The target was a bacterial steroid delta-isomerase.

Target sequence: MTPEECAQGQLEAYNAHDTERFCSYFSTDVVVLDGHTGEILFEGMDEFKKRYDERFVHKELHCTLVNRMVQENIVIDQESVVGLDPNEVTHAIAIYHVRDQKIVRVVFY

Starting minibinder sequence: GAPFESRDFPFAERDRELRRRYQRRIERFLDLLLEHPGEYSAAEVLERLRGYHEELQRELAAAR

Folding the sequences together gives this model.
Amino acid sequence: MTPEECAQGQLEAYNAHDTERFCSYFSTDVVVLDGHTGEILFEGMDEFKKRYDERFVHKELHCTLVNRMVQENIVIDQESVVGLDPNEVTHAIAIYHVRDQKIVRVVFY
Amino acid sequence: GAPFESRDFPFAERDRELRRRYQRRIERFLDLLLEHPGEYSAAEVLERLRGYHEELQRELAAAR
Repeated sequence: MTPEECAQGQLEAYNAHDTERFCSYFSTDVVVLDGHTGEILFEGMDEFKKRYDERFVHKELHCTLVNRMVQENIVIDQESVVGLDPNEVTHAIAIYHVRDQKIVRVVFY
Repeated sequence: GAPFESRDFPFAERDRELRRRYQRRIERFLDLLLEHPGEYSAAEVLERLRGYHEELQRELAAAR
């Protein structure tokens, strides 16, 4: 499974609101960071699964991939997300670091 | 298959070296961002990363 396949797989699982499938693309020691502050937002599979399980209760949740750049083990996704807040679109950059066919680090801008 | 010896990969080897060079530049930039949080907006981060990516694609094409 290439880094790009990992990023695509989690995107598809995200849009299917399938927590188990989504989490299967991430390492058990995954770390999620806020790029603007440098702070860890959460880490580890238990907290990861909890956070996304809560997010997937939003039935209108949908992430549209605007653009993707792949550089070896790094995948950079420009995203447009709807369904988190009524009538708002959330724009984000997600930077995925892949190791051993799993995403080990996510940095959001 | 003798016609595809290792020397049949001059573009593949050059491409691999270019990709590695730009990977290091991107990694250094990403490290800089985390060391100096708040200095770049999301748009500026994207623009810089796109710049590296596009420059790599141009060099890959030009190396032929």

All structures and outcomes described here came from computational prediction, and none was measured in an assay.

## Mutant 1: positions 18 and 26

Two swaps were made in the binder's first helix, leucine 18 to isoleucine and isoleucine 26 to threonine. Leu18 had no lasting contact with the target, whereas Ile26 rested against target Gln71. Bearing both, the binder was predicted to bind much more strongly, and it became the parent. Ile18 still made no stable contact, and Thr26 stayed against Gln71. A small polar side chain may suit that glutamine, but the contacts did not explain the gain, and neither swap was tested alone.

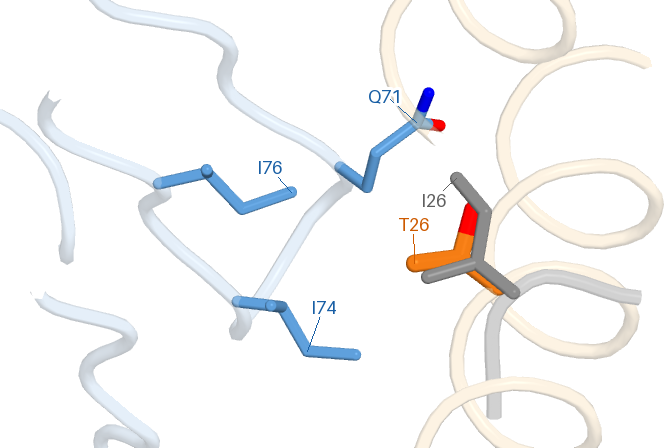
Isoleucine 26 to threonine near target Gln71, Ile74 and Ile76, with the old side chain gray, the new one orange and target residues blue. Dashes in these pictures mark polar contacts in a single prediction; only those that persist from model to model count as bonds in the text.

## Mutant 2: positions 27 and 53

Glutamate 27 was changed to leucine and, in the second helix, histidine 53 to valine. Glu27 had grazed target Ile74 and His97, and His53 had lain against target Met69. Swapped into the parent, the pair severely impaired predicted binding. The binder could not be placed reliably, so the effects of losing a charge and losing a ring could not be separated.

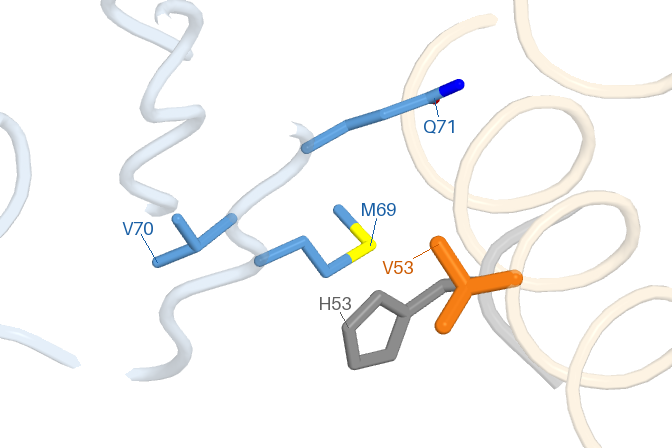
Histidine 53 to valine beside target Met69, Val70 and Gln71.

## Mutant 3: positions 49 and 52

This mutant combined leucine 49 to methionine with tyrosine 52 to glutamate. Leu49 had contacted target Ile76, while Tyr52 only brushed target Gln71. The variant was predicted to bind far worse and was discarded. Its position on the target was uncertain; either a more flexible hydrophobic side chain or a new charge might have unsettled the second helix.

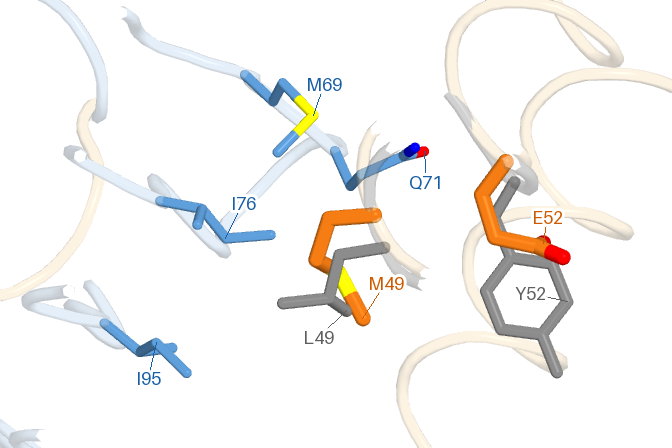
Leucine 49 to methionine and tyrosine 52 to glutamate, overlaid on the parent's pose near target Met69, Gln71 and Ile76.

## Mutant 4: positions 46 and 53

Leucine 46 to phenylalanine was paired with histidine 53 to isoleucine. Leu46 had sat against target Gln78 and Ile93, and His53 against target Met69. Carrying these swaps, the binder was greatly impaired in predicted binding relative to the parent. No dependable complex emerged. Crowding by phenylalanine was possible, as was a poor fit of the branched isoleucine.

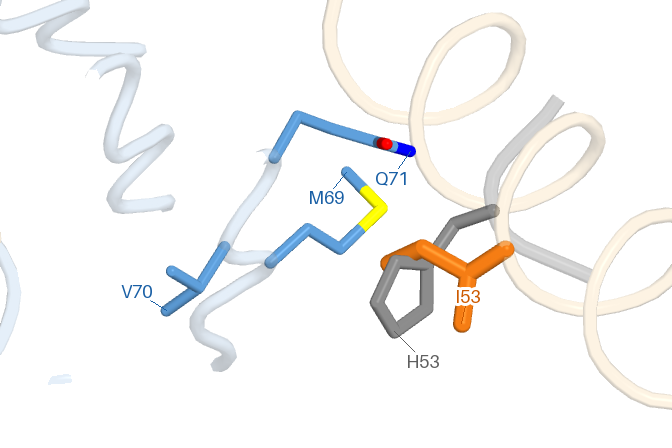
Histidine 53 to isoleucine, overlaid on the parent's pose near target Met69, Val70 and Gln71.

## Mutant 5: position 27

Glutamate 27, lightly touching target Ile74 and His97, was changed to proline. Judged against the parent, the swap conferred sharply diminished predicted binding and was dropped. No convincing binding arrangement was found. Proline lacks the amide hydrogen needed for helical hydrogen bonding and may have distorted the first helix.

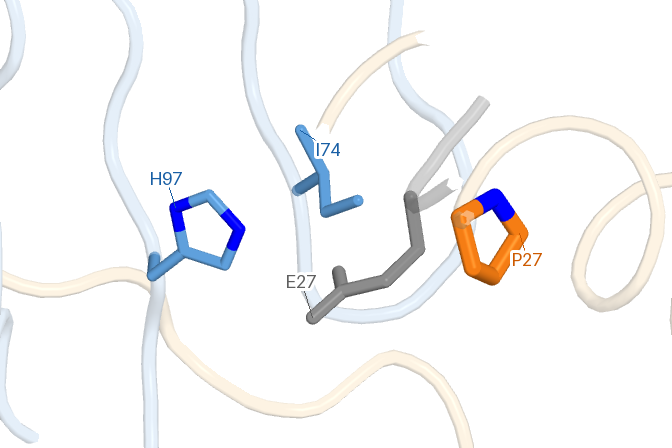
Glutamate 27 to proline, overlaid on the parent's pose near target Ile74 and His97.

## Mutant 6: positions 22 and 53

Tyrosine 22 to histidine accompanied histidine 53 to valine. Tyr22 had skimmed target Gln71, and His53 had met target Met69. With these swaps, predicted binding came out far weaker than for the parent, which was retained. Placement was again unreliable. The repeated losses with branched side chains at binder position 53 cast suspicion there, although each had involved a second swap.

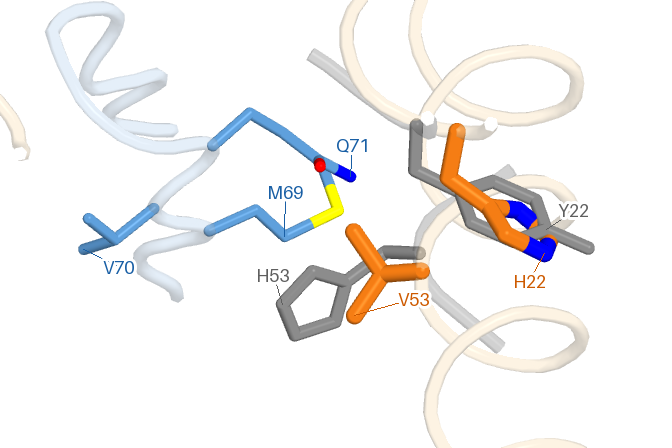
Histidine 53 to valine and tyrosine 22 to histidine, overlaid on the parent's pose near target Met69, Val70 and Gln71.

## Mutant 7: positions 23 and 53

The swaps were glutamine 23 to arginine and histidine 53 to proline. Gln23 had contacted target Gln71, Glu72 and Ile74 and hydrogen-bonded to target Asn73; His53 had adjoined target Met69. Bearing both, the binder was predicted to bind much less strongly and was set aside. It docked differently, with Arg23 against target His36 and Pro53 grazing the target's Gly35–Gly38 stretch and Tyr109. Proline may have disrupted the second helix, but its effect was not isolated.

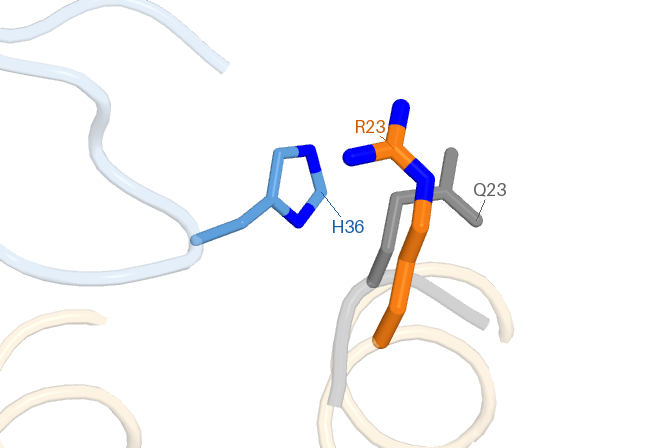
Glutamine 23 to arginine near target His36, with the parent overlaid on the new pose.

## Mutant 8: positions 42 and 49

Alanine 42 was changed to glutamine and leucine 49 to isoleucine. They had touched target Tyr109 and Ile76, respectively. Swapped into the parent, the pair impaired predicted binding and was not kept. Gln42 hydrogen-bonded to the target backbone at His91 and Tyr109 and contacted Ile93 and Tyr109, while Ile49 reached target Met69 as well as Ile76. The first helix gained some contacts around target Glu72 and Asn73, but binder Gln23 left Glu72, binder Leu30 left target Ile74, and binder Gly38 lost its backbone hydrogen bond with target His36. The new contacts apparently did not repay these losses.

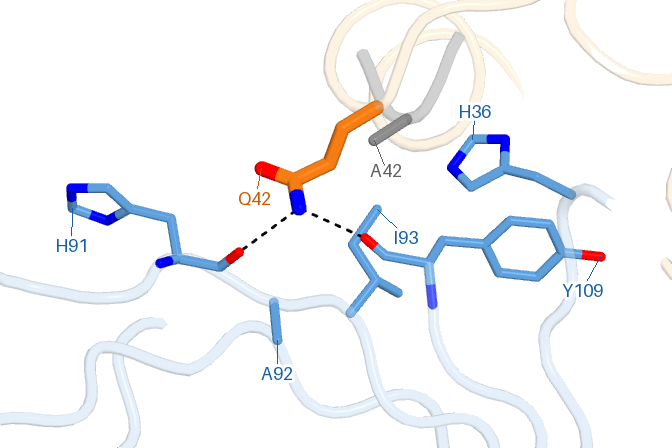
Alanine 42 to glutamine near target His91, Ile93 and Tyr109.

## Mutant 9: position 53

Histidine 53, the neighbor of target Met69, was changed to serine alone. The variant was predicted to bind far worse, leaving the parent in place. It had no well-defined position on the target. This single swap showed that the site mattered in its own right, perhaps because the imidazole ring fitted the methionine as serine could not.

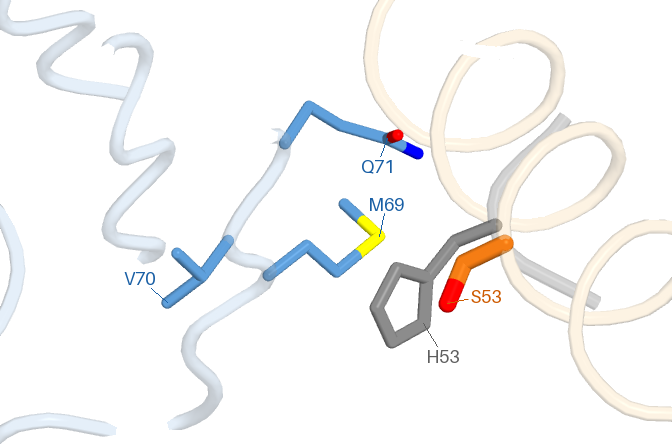
Histidine 53 to serine, overlaid on the parent's pose near target Met69, Val70 and Gln71.

## Mutant 10: positions 45 and 50

Valine 45 to isoleucine was combined with arginine 50 to methionine. Val45 had rested on target Tyr109, and Arg50 had brushed target Met69 and Gln78. Carrying both, the binder was heavily impaired in predicted binding and was not pursued. Ile45 added target Ile93 to its contacts and Met50 settled against Met69, but binder Ala42 lost Tyr109. The extra bulk may have shifted the start of the helix, or the arginine's charge may have been missed.

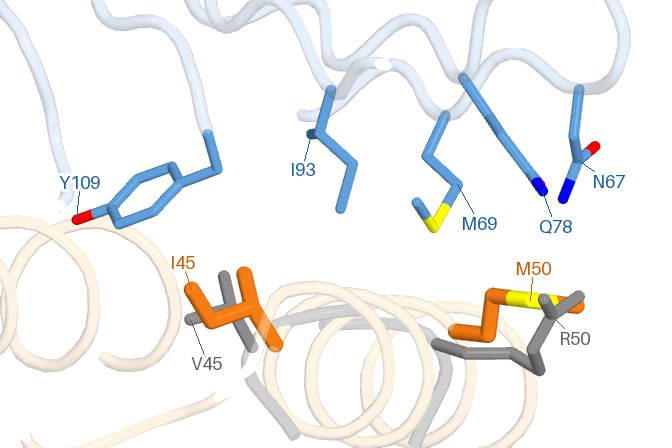
Valine 45 to isoleucine and arginine 50 to methionine near target Met69, Gln78, Ile93 and Tyr109.

## Mutant 11: positions 27 and 30

Glutamate 27 became isoleucine and leucine 30 became glutamate. Glu27 had been marginal to target Ile74 and His97, whereas Leu30 had nestled against target Ile74 and Ile95. Judged against the parent, the swaps conferred greatly diminished predicted binding and were abandoned. In an altered pose, Ile27 made no lasting contact, and Glu30 met target Ile93 and hydrogen-bonded through its backbone to target Gln78. A carboxylate was probably ill suited to the original hydrophobic site.

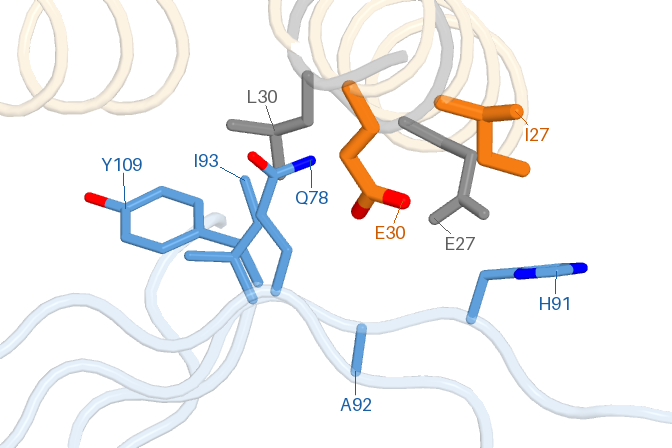
Leucine 30 to glutamate and glutamate 27 to isoleucine near target Gln78, Ile93 and Tyr109, with the parent overlaid on the new pose.

## Mutant 12: position 34

Leucine 34, which had leaned on target Val107 from the first helix, was changed to methionine. With this swap, predicted binding came out much weaker than for the parent, which stood. No trustworthy pose was obtained. Since both residues are hydrophobic, leucine's branched shape may have been what counted.

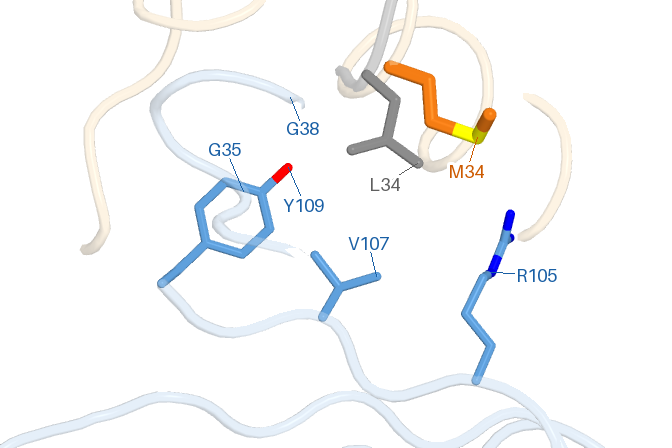
Leucine 34 to methionine, overlaid on the parent's pose near target Arg105, Val107 and Tyr109.

## Mutant 13: positions 23 and 27

Glutamine 23 to arginine was joined by glutamate 27 to glutamine. Gln23 had engaged target Gln71, Glu72, Asn73 and Ile74, and Glu27 had grazed target Ile74 and His97. Bearing these swaps, the binder was predicted to bind far less strongly and was rejected. Its placement was unresolved, so no contacts explained the loss, though both swaps made the helix more positive.

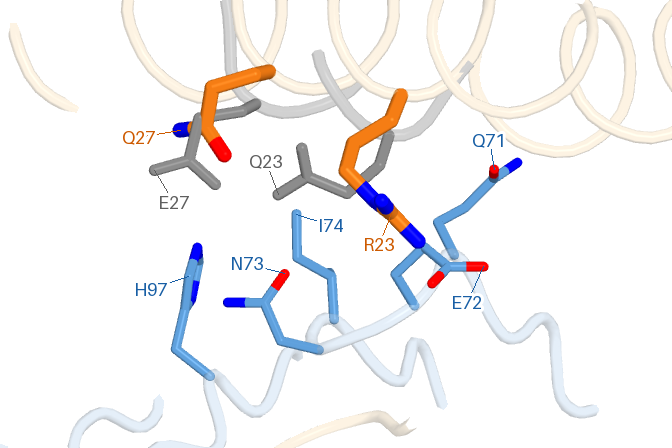
Glutamine 23 to arginine and glutamate 27 to glutamine, overlaid on the parent's pose near target Glu72, Ile74 and His97.

## Mutant 14: position 53

Histidine 53, lying against target Met69, was changed to asparagine. Swapped into the parent, asparagine markedly impaired predicted binding and was not retained. Asn53 still touched Met69, and binder Thr26 even gained a hydrogen bond to target Gln71. The contacts thus left the loss unexplained, although the missing ring was common to every replacement of this histidine by an open-chain residue.

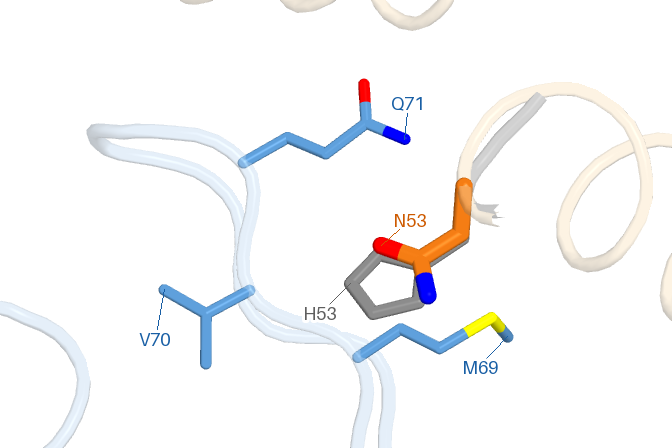
Histidine 53 to asparagine beside target Met69, Val70 and Gln71.

## Mutant 15: positions 30 and 41

Leucine 30 to tryptophan was paired with serine 41 to glutamine, in the binder's connecting loop. Leu30 had contacted target Ile74 and Ile95, and Ser41 had just reached target His36. The variant was predicted to bind far worse and went no further. It could not be docked with confidence. Tryptophan may have been too large for the site, though the loop swap could have contributed.

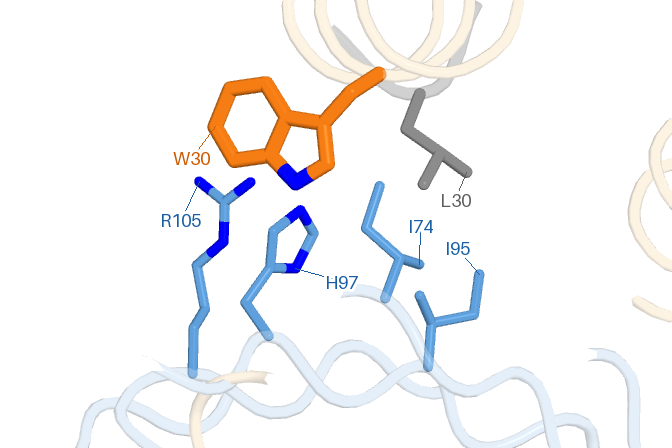
Leucine 30 to tryptophan, overlaid on the parent's pose near target Ile74, Ile95, His97 and Arg105.

## Mutant 16: position 50

Arginine 50, in slight contact with target Met69 and Gln78, was changed to asparagine. Carrying this swap, the binder was severely impaired in predicted binding, and the parent remained. No reliable pose resulted. Such light contacts hardly accounted for the loss; as both asparagine and the earlier methionine were neutral, the charge may have mattered.

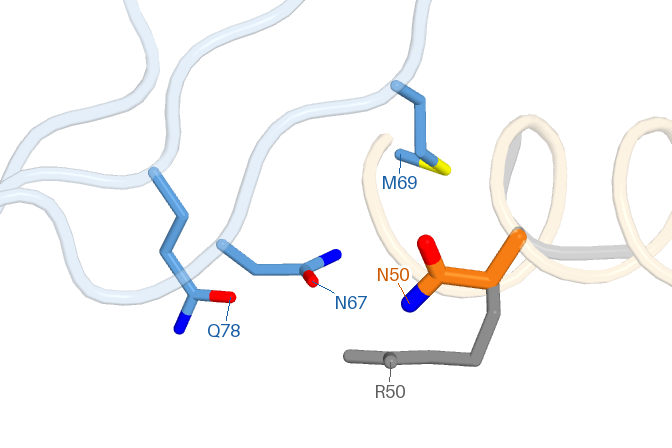
Arginine 50 to asparagine, overlaid on the parent's pose near target Asn67, Met69 and Gln78.

## Mutant 17: position 23

Glutamine 23 to arginine was now made alone. Gln23 had lain against target Gln71, Glu72 and Ile74, with a hydrogen bond to target Asn73. Judged against the parent, the swap conferred improved predicted binding, and this mutant became the new parent. Arg23 kept the packing and traded the hydrogen bond for a salt bridge with Glu72, the likely source of the gain. The earlier losses involving Arg23 therefore probably arose from its companions, Pro53 and Gln27.

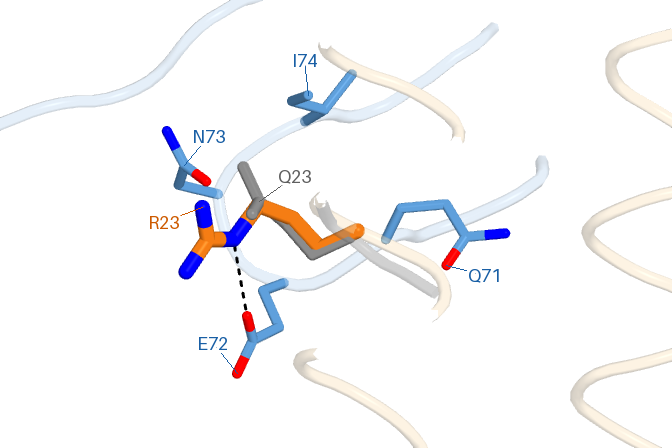
Glutamine 23 to arginine beside target Gln71, Glu72, Asn73 and Ile74.

## Mutant 18: positions 41 and 56

Serine 41 was changed to threonine and leucine 56 to glutamine. Ser41 had brushed target His36, and Leu56 target Val70 and Gln71. With these swaps, predicted binding came out far weaker than for the parent, and neither was kept. Both light contacts persisted, while binder Arg19 lost touch with target Glu72. So small a change explained little, and an effect on the binder's own fold was possible.

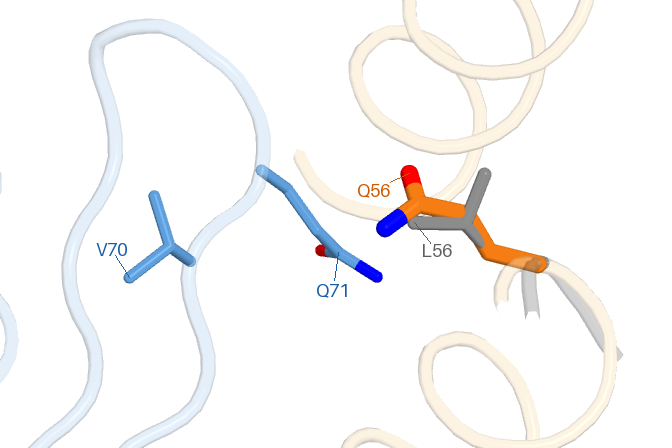
Leucine 56 to glutamine near target Val70 and Gln71.

## Mutant 19: positions 33 and 49

Leucine 33 to alanine was combined with leucine 49 to glutamine. Leu33 had rested on target Tyr109, and Leu49 on target Ile76. Bearing both, the binder was predicted to bind much less strongly and was discarded. Ala33 scarcely reached Tyr109, and Gln49 lay against target Met69 and Ile76. Binder Leu30 lost target Ile74, while binder Thr26, Leu34 and Asp31 gained, respectively, contacts with target Ile74 and Val107 and a salt bridge with target Arg105. These apparently could not offset shrinking one hydrophobic side chain and making another polar.

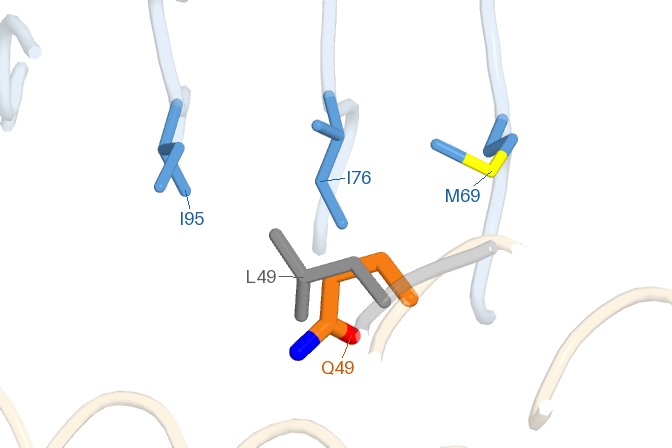
Leucine 49 to glutamine near target Met69, Ile76 and Ile95.

## What the predictions favored

The best design was mutant 17, which carried Ile18, Arg23 and Thr26. It formed a confidently modelled interface and was predicted to bind far better than the starting binder.

Final sequence: GAPFESRDFPFAERDREIRRRYRRRTERFLDLLLEHPGEYSAAEVLERLRGYHEELQRELAAAR

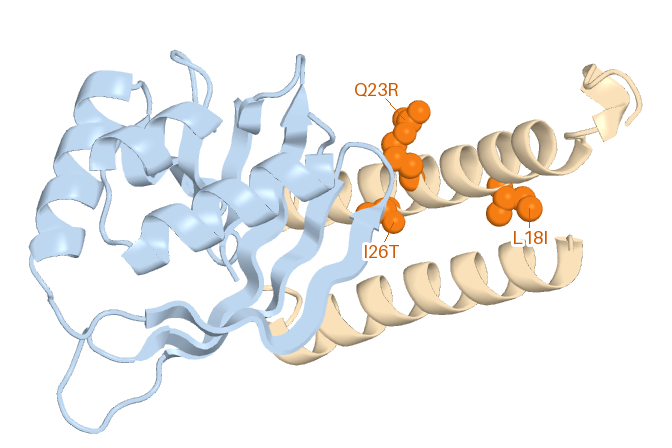
The final complex, with the target pale blue, the binder pale orange and side chains differing from the start as orange spheres.

The predictions favored medium or small hydrophobic side chains across the target's strands and Tyr109. Binder Leu30 met target Ile74 and Ile95, Leu46 met Ile93, and Leu49 met Ile76, while binder Leu33, Ala42 and Val45 gathered around Tyr109. In the binder's loop, Pro37 lay on target Thr37 and Gly38 hydrogen-bonded to the backbone of target His36. At the polar edge, the predictions favored arginine at binder position 23, opposite target Glu72, with Thr26 beside target Gln71, although the threonine's benefit was never separated from that of Ile18.

They also favored keeping binder His53 against target Met69, along with Glu27, Leu34 and Arg50, as single swaps at each were costly. Helical prolines were best avoided, as, on the weaker evidence of paired swaps, were bulkier or polar replacements for the interface leucines. Added contacts did not in themselves improve predicted binding, particularly when existing ones were displaced.